Engineer: The target is a carboxymuconolactone decarboxylase-like domain-containing protein from Burkholderiales.

Target sequence: MKPTDPTTAHSPVSPQGEAVRRHLLGDSTYEATMKNTTGLDREYQLYVTNQIFGRTWARGIISQQQLSLVNLAMLAGAARMEEWELHFKVALNVTQVPLVQLRELILHIGMYCGIPIGRDCMAIARKVLKDENVDLSVLDEEAPAGNKA

Starting minibinder sequence: MTIEDYNEAKKALREAVPSVVMDGINILRELKKKGKSGNDMSIDEAIEYLEKEKKKAPESKAYDVLIDFLKSR

This is the structural model for those sequences.
Amino acid sequence: MKPTDPTTAHSPVSPQGEAVRRHLLGDSTYEATMKNTTGLDREYQLYVTNQIFGRTWARGIISQQQLSLVNLAMLAGAARMEEWELHFKVALNVTQVPLVQLRELILHIGMYCGIPIGRDCMAIARKVLKDENVDLSVLDEEAPAGNKA
Amino acid sequence: MTIEDYNEAKKALREAVPSVVMDGINILRELKKKGKSGNDMSIDEAIEYLEKEKKKAPESKAYDVLIDFLKSR
Repeated sequence: MKPTDPTTAHSPVSPQGEAVRRHLLGDSTYEATMKNTTGLDREYQLYVTNQIFGRTWARGIISQQQLSLVNLAMLAGAARMEEWELHFKVALNVTQVPLVQLRELILHIGMYCGIPIGRDCMAIARKVLKDENVDLSVLDEEAPAGNKA
Repeated sequence: MTIEDYNEAKKALREAVPSVVMDGINILRELKKKGKSGNDMSIDEAIEYLEKEKKKAPESKAYDVLIDFLKSR
């Protein structure tokens, strides 16, 4: 490997980090993010790609479905609602956390993070599910046939 | 396009190339907006819209996956 020019020293992109970031967030988002960097944030975006996506997400020790659930809980606890929405879309569409589990997670968030944060998560979920034409019928399937109150 | 059409399109994205899923979901979200206030865009109208938008992003594989899916309906 040839040394890079010291005056333009940039971290190399992790192939695993790039692949996972593209997989989770999409090629267009990745390309726009990396192409629009300046001297201010180029190393930051490489750090995000290489360390966040190229490490725990890529290592597979915790499955991507499990990481989505963990990530949503942590983001809710930090009240990072823009990131929560992004990762709810990832969980719904890419890592494919079952919708019934996402509903259950929001209930659990409300218990440990407080009703206002749980309400914010539910509002985001409602908006995303409507915008994406998601079939909600699975949320009505829990009633057992023949079970009467 | 129906809710079933949107959900089958999402399945097609997942089966094609892993990295196009979020691109395709974003495209489907914009497609729904173009269907105007509560009115569904027909499959033929959706294909026409996507072929027009594809010209703006010729490198995007997501448009090709969605167009091929809709033509197969």

Analyst: All structures and binding outcomes here are computed, not measured.

Engineer: The first round is K10E, in the binder's first helix, where K10 hydrogen-bonds to the backbone of target E132. What happens?

Analyst: It is predicted to bind far worse. E10 has no lasting contact, and the interface shifts elsewhere, with binder Y6 leaving target N133. Glutamate cannot donate lysine's hydrogen bond, and E132 probably repels it.

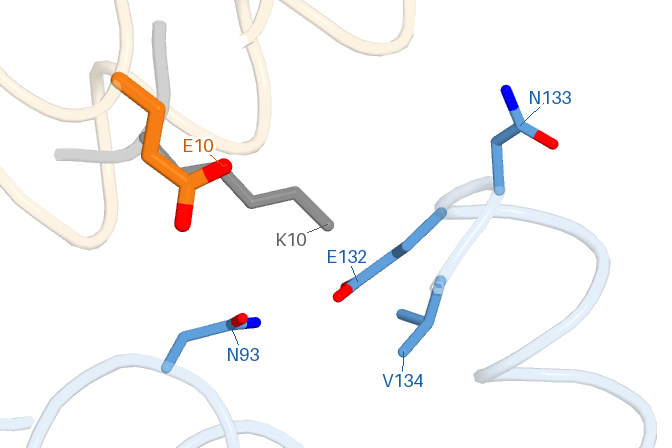
K10E near target N93, E132 and N133, with the old side chain gray, the new one orange and target residues blue. Each close-up shows one of several predicted models, with close polar atoms joined by dashes; a bond that most other predictions lack is treated as absent in the text.

Engineer: In the binder's second helix, V21 rests against target N93 and V94. What does V21F do?

Analyst: It ranks far worse. F21 keeps N93 but loses V94, and binder Y6 loses target N133. The ring may be too bulky to sit where valine does.

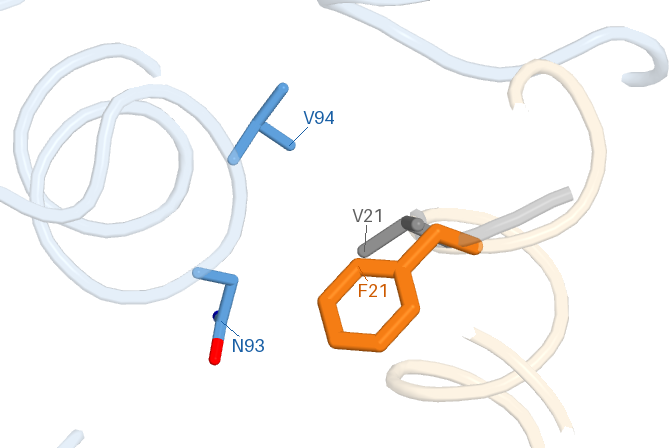
V21F beside target N93 and V94.

Engineer: And I25R? Binder I25, a turn further along, lies against target N93 and E132.

Analyst: A large predicted loss. The binder cannot be placed reliably, so there are no new contacts to interpret. Possibly a long, charged side chain fits poorly where a compact, nonpolar one sits.

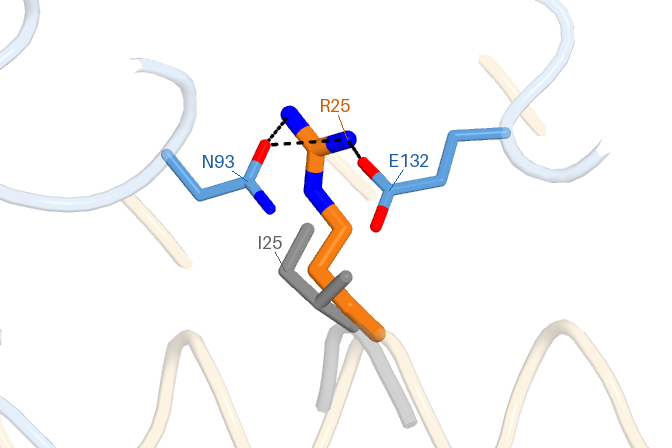
I25R with target N93 and E132.

Engineer: What about Y6W+V20A? Binder Y6, in the first helix, touches target N133, while loop residue V20 grazes target D27.

Analyst: The modelled interface improves, and this becomes the baseline. W6 covers both E132 and N133, while A20 still only grazes D27. Binder M1 gains a backbone hydrogen bond to N133, and binder K10 trades its backbone bond for a salt bridge with E132 and a hydrogen bond to target N93, although binder R29 and K32 lose some packing. The broader ring plausibly helps, but neither replacement appears alone, so the credit cannot be assigned.

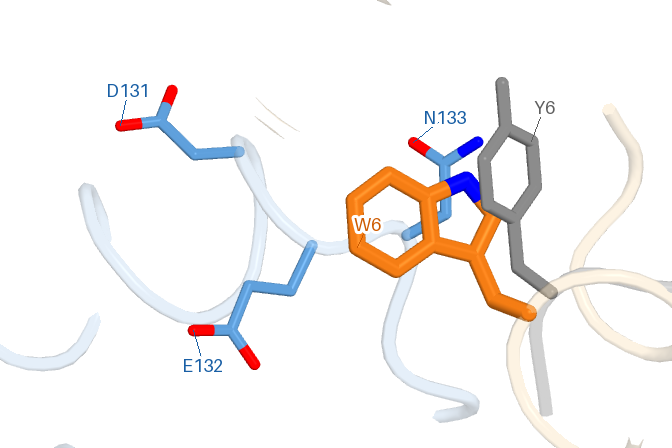
Y6W beside target D131, E132 and N133.

Engineer: Binder D23, in the second helix, touches target G26 and S28, and hydrogen-bonds to the D27 and S28 backbone and the S28 side chain. It also sits near D27's negative charge. How does D23F fare?

Analyst: It ranks far worse, and F23 holds no steady contact. Phenylalanine removes the like charge but cannot accept those hydrogen bonds, which apparently matter more.

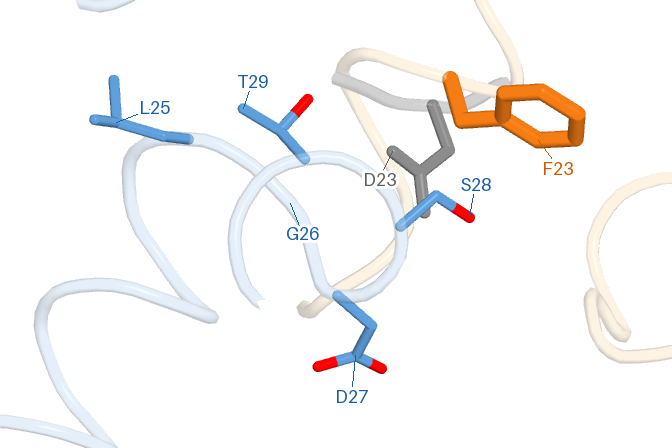
D23F against target residues L25 through T29.

Engineer: Binder I3, early in the first helix, meets target N133 and D135. Does I3V change anything?

Analyst: The ranking is about the same, so I3 stays. V3 reaches the same residues, suggesting that isoleucine's extra carbon adds little.

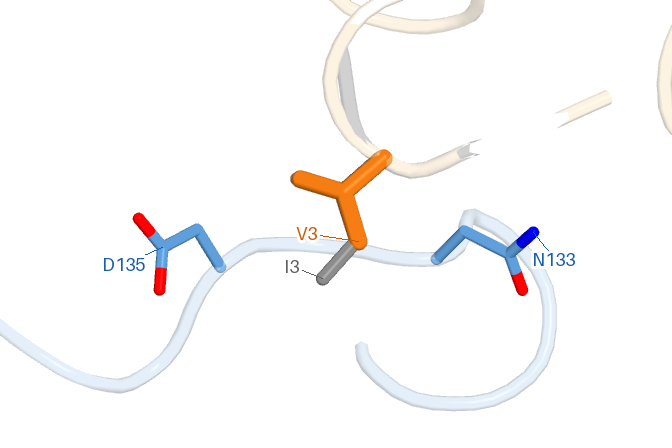
I3V with target N133 and D135.

Engineer: Next is N7K, also in the first helix. N7 has no stable partner on the target.

Analyst: A predicted gain, and K7 joins the baseline. It lies against target D135 and forms a salt bridge with it. Lysine's length and positive charge probably let it engage a carboxylate that asparagine leaves unused.

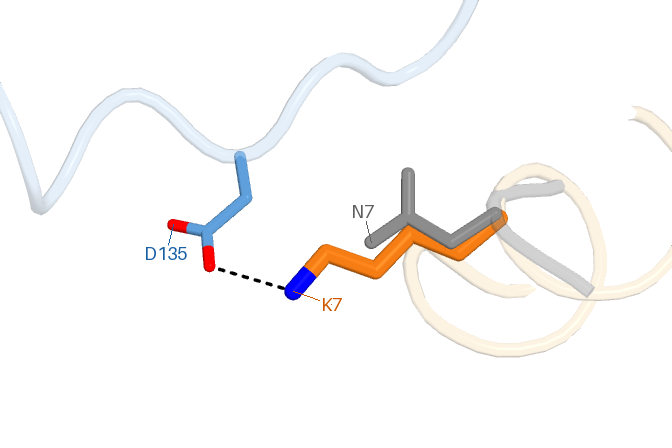
N7K and target D135.

Engineer: What of S19P+M22F? Binder loop residue S19 touches target R22 and hydrogen-bonds to D27, including backbone to backbone. Binder M22, in the second helix, nestles among target L25, K89, V90 and V94.

Analyst: The modelled interface deteriorates sharply. P19 merely brushes target H23, while F22 contacts target L24, L25, L86, V90 and V94. Proline has neither a backbone NH nor a hydroxyl, which likely explains the missing D27 bonds. The ring finds hydrophobic company, but whether it helps or hurts cannot be separated out.

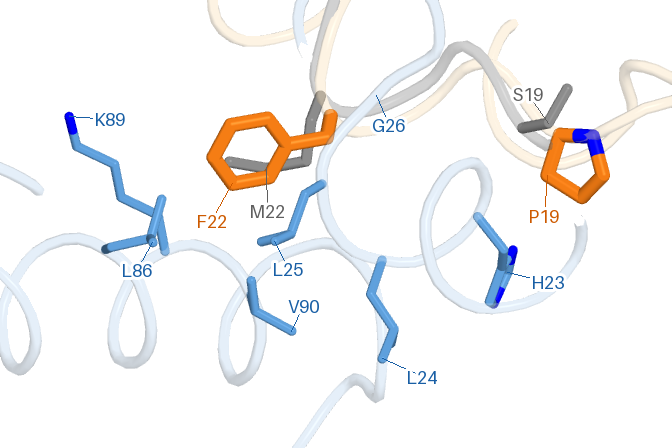
S19P+M22F with target residues including H23, L24, L25, L86 and V90.

Engineer: And D40E, at a binder loop position with no regular target contact?

Analyst: Predicted binding is essentially unchanged, and the baseline keeps D40. E40 finds no partner either, as one might expect of a similar side chain away from the interface.

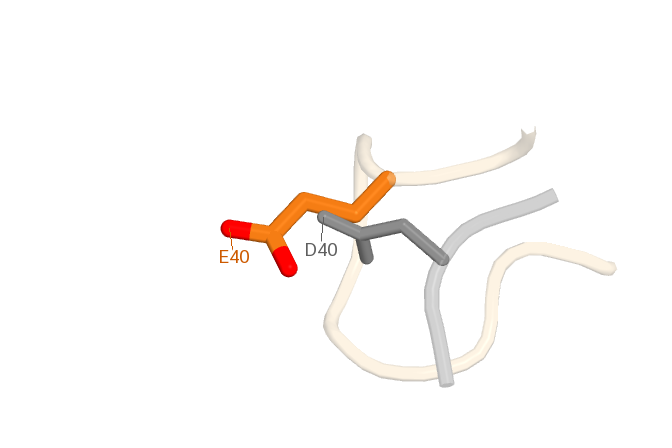
D40E, with the old binder laid onto the new pose and no target residue close enough to draw.

Engineer: Binder K10 now hydrogen-bonds to target N93 and pairs with E132. How does K10Y compare?

Analyst: It is predicted to bind worse. Y10 hydrogen-bonds to the target D131 backbone and leans on E132 and N133, while binder R14 takes over lysine's interactions. However, binder M1 and I3 lose their contacts. Accommodating the ring may pull the start of the helix away, so new contacts need not mean a net gain.

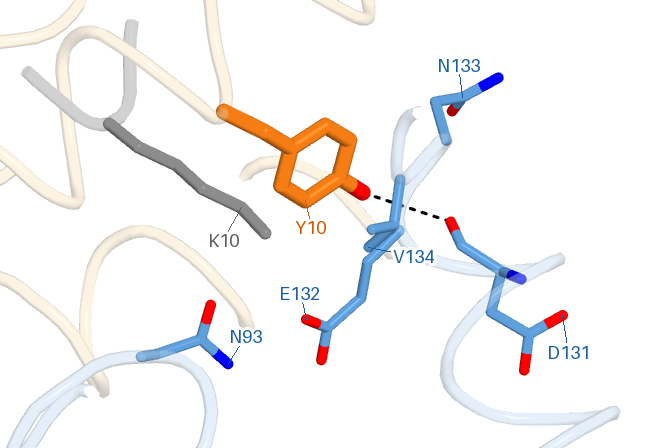
K10Y among target N93, D131, E132 and N133.

Engineer: What happens with V21A+D23Q? In the baseline, V21 touches target N93, and D23 bonds to target D27 and S28.

Analyst: A large predicted loss, with no dependable binding arrangement. Alanine offers less packing surface, and glutamine may be too long for aspartate's hydrogen-bond geometry. Either or both could be responsible.

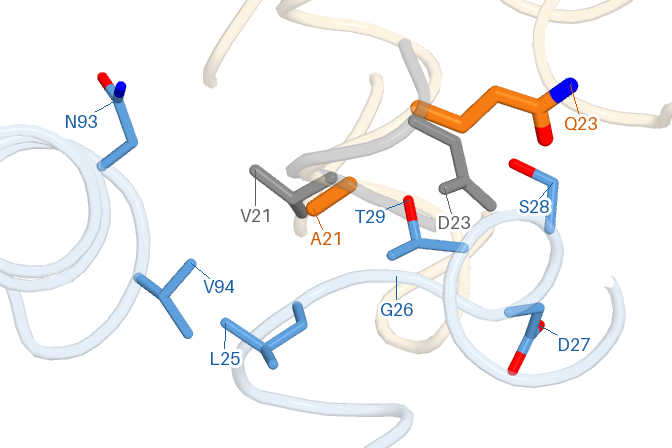
V21A+D23Q with target L25 through T29, N93 and V94.

Engineer: Then W6R+P18Y. Binder W6 covers target E132 and N133, and loop residue P18 just brushes target H23.

Analyst: This ranks far worse, and the binder's placement is uncertain. Losing tryptophan's flat surface or proline's restraint on the loop could matter, but there are no trustworthy contacts to decide between them.

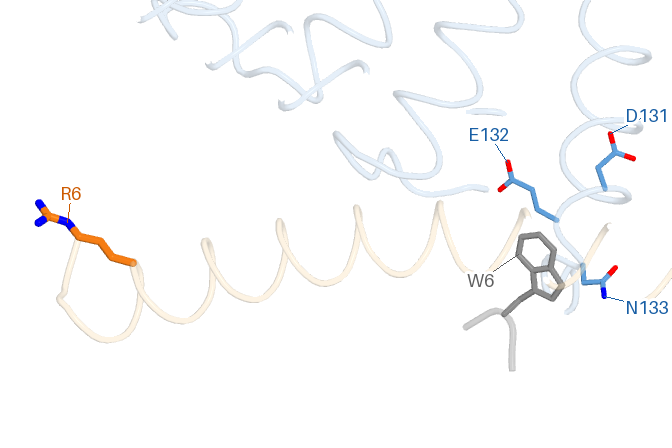
W6R laid onto the earlier design's pose, near target D131, E132 and N133.

Engineer: Binder N26 is in the second helix, without a persistent target contact. What does N26D do?

Analyst: It ranks about level and is not carried forward. D26 also has no partner. Binder K32 loses its hydrogen bond to target N133, apparently at little cost.

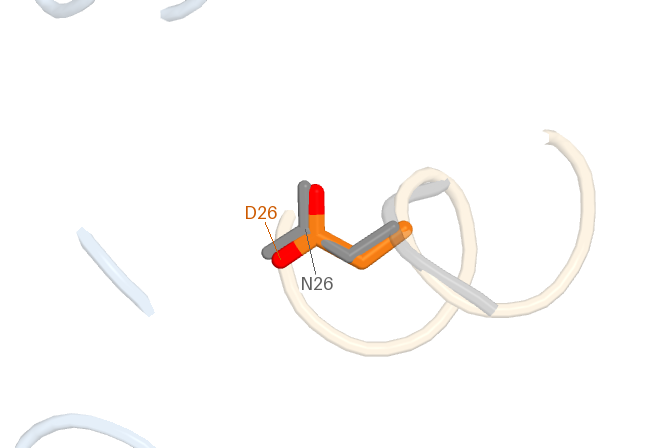
N26D, with no target residue near enough to show.

Engineer: How about I25V, where binder I25 meets target N93 and E132?

Analyst: There is little predicted change, so I25 remains. V25 preserves both contacts, although binder K7 loses its salt bridge to target D135. Valine is branched and nonpolar like isoleucine, which probably explains why it is tolerated where arginine is not.

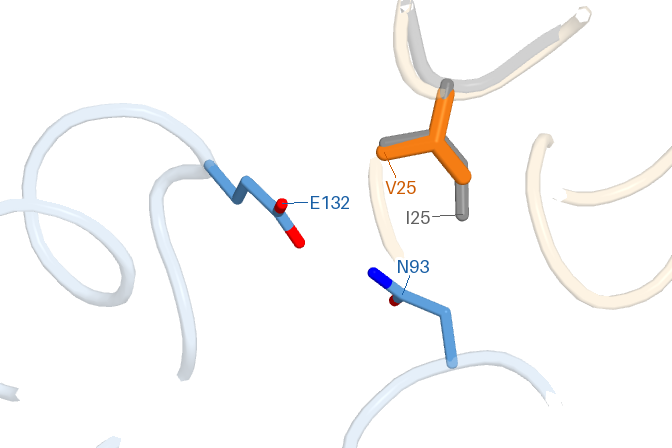
I25V beside target N93 and E132.

Engineer: Now D23T+R29D. Binder D23 bonds to target D27 and S28. Binder R29, in the same helix, forms a salt bridge with target E132 and lies against the like-charged target K89.

Analyst: The pair is predicted to bind far worse, and no reliable complex emerges. Threonine may not reproduce aspartate's hydrogen bonds, and D29 would put a negative charge near E132. Their separate effects are unknown.

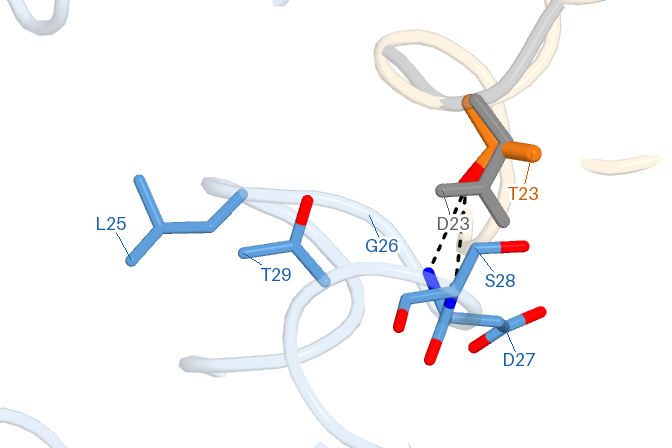
D23T against target L25 through T29.

Engineer: What about A20L+I25E? Binder A20 skims target D27, and binder I25 rests on target N93 and E132.

Analyst: The modelled interface deteriorates greatly. L20 still hardly reaches D27, while E25 keeps N93 but brings its charge close to E132. Nearby contacts rearrange, with binder W6 losing E132 and binder K10 losing N93. Repulsion is a plausible cause, consistent with position 25 preferring nonpolar residues, though L20 may contribute.

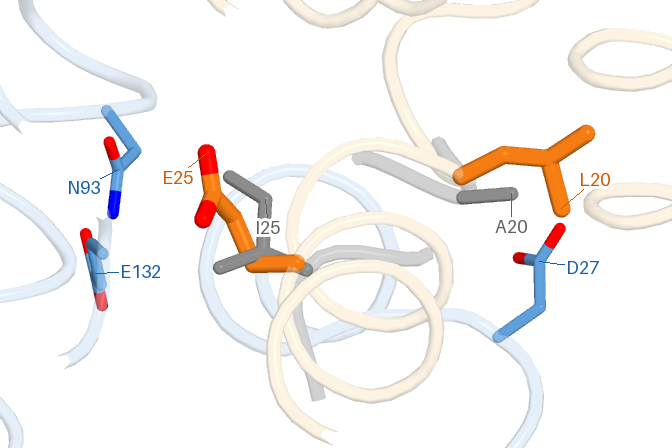
A20L+I25E with target D27, N93 and E132.

Engineer: Binder K11, in the first helix, has no consistent target contact. And K11E?

Analyst: It ranks much the same, leaving the baseline as it is. E11 only grazes target Q96, so this position seems too peripheral for charge reversal to matter, unlike neighboring position 10.

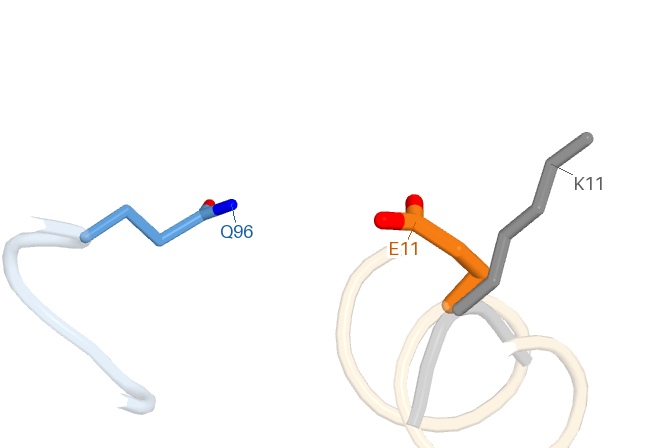
K11E near target Q96.

Engineer: How does W6R+D23Y fare? Binder W6 lies over target E132 and N133, and binder D23 holds the stretch from target G26 to S28.

Analyst: A large predicted loss, with the binding geometry unresolved. Both positions give up their original chemistry, and neither can be blamed alone. The result does agree with the other rounds that introduce R6 or remove D23.

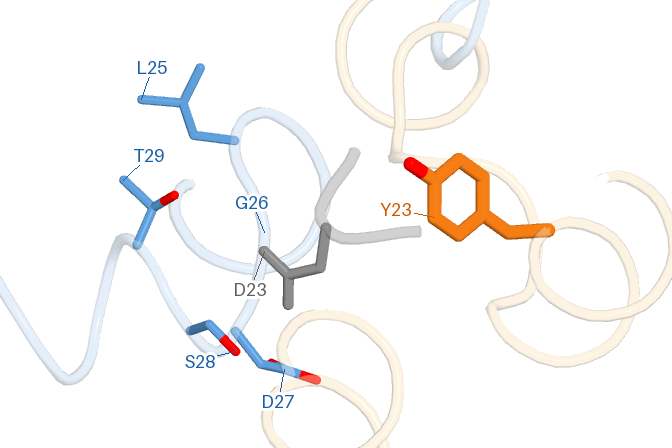
D23Y laid onto the earlier design's pose, with target L25 through T29.

Engineer: Which design is best overall?

Analyst: The one carrying Y6W+N7K+V20A. It ranks better than the start, and its interface is predicted with confidence.

Its sequence: MTIEDWKEAKKALREAVPSAVMDGINILRELKKKGKSGNDMSIDEAIEYLEKEKKKAPESKAYDVLIDFLKSR

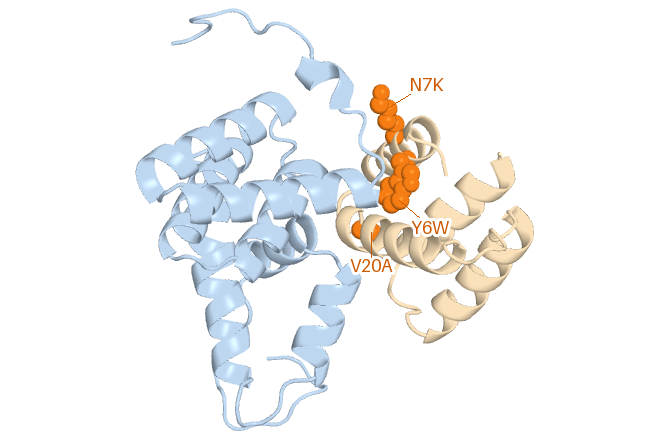
The whole final complex, with the target pale blue, the binder pale orange and the Y6W+N7K+V20A side chains as orange spheres.

Engineer: So what does this target want from a binder?

Analyst: The predictions favor hydrogen bonds to target D27 and S28, supplied by binder S19 and D23. Every variant replacing either ranks far worse, though only D23F isolates the effect.

In the middle, they favor nonpolar side chains of modest size: valine at binder position 21 against target N93, and isoleucine or valine at 25 against N93 and E132. Binder M22 occupies the hydrophobic patch around target L25, V90 and V94, with no alternative assessed alone.

Along the target's acidic stretch from D131 to D135, they favor positive partners, with binder K7 facing D135 and K10 facing E132. Binder R29 and the aromatic W6 also engage E132, though their support comes from paired replacements. Binder positions 3, 11, 26 and 40 tolerate the replacements tried, without a predicted gain.

The predictions argue against a large ring at binder position 21, either charge at 25, glutamate or tyrosine at 10, and giving up the hydrogen bonds of D23 to remove a like charge.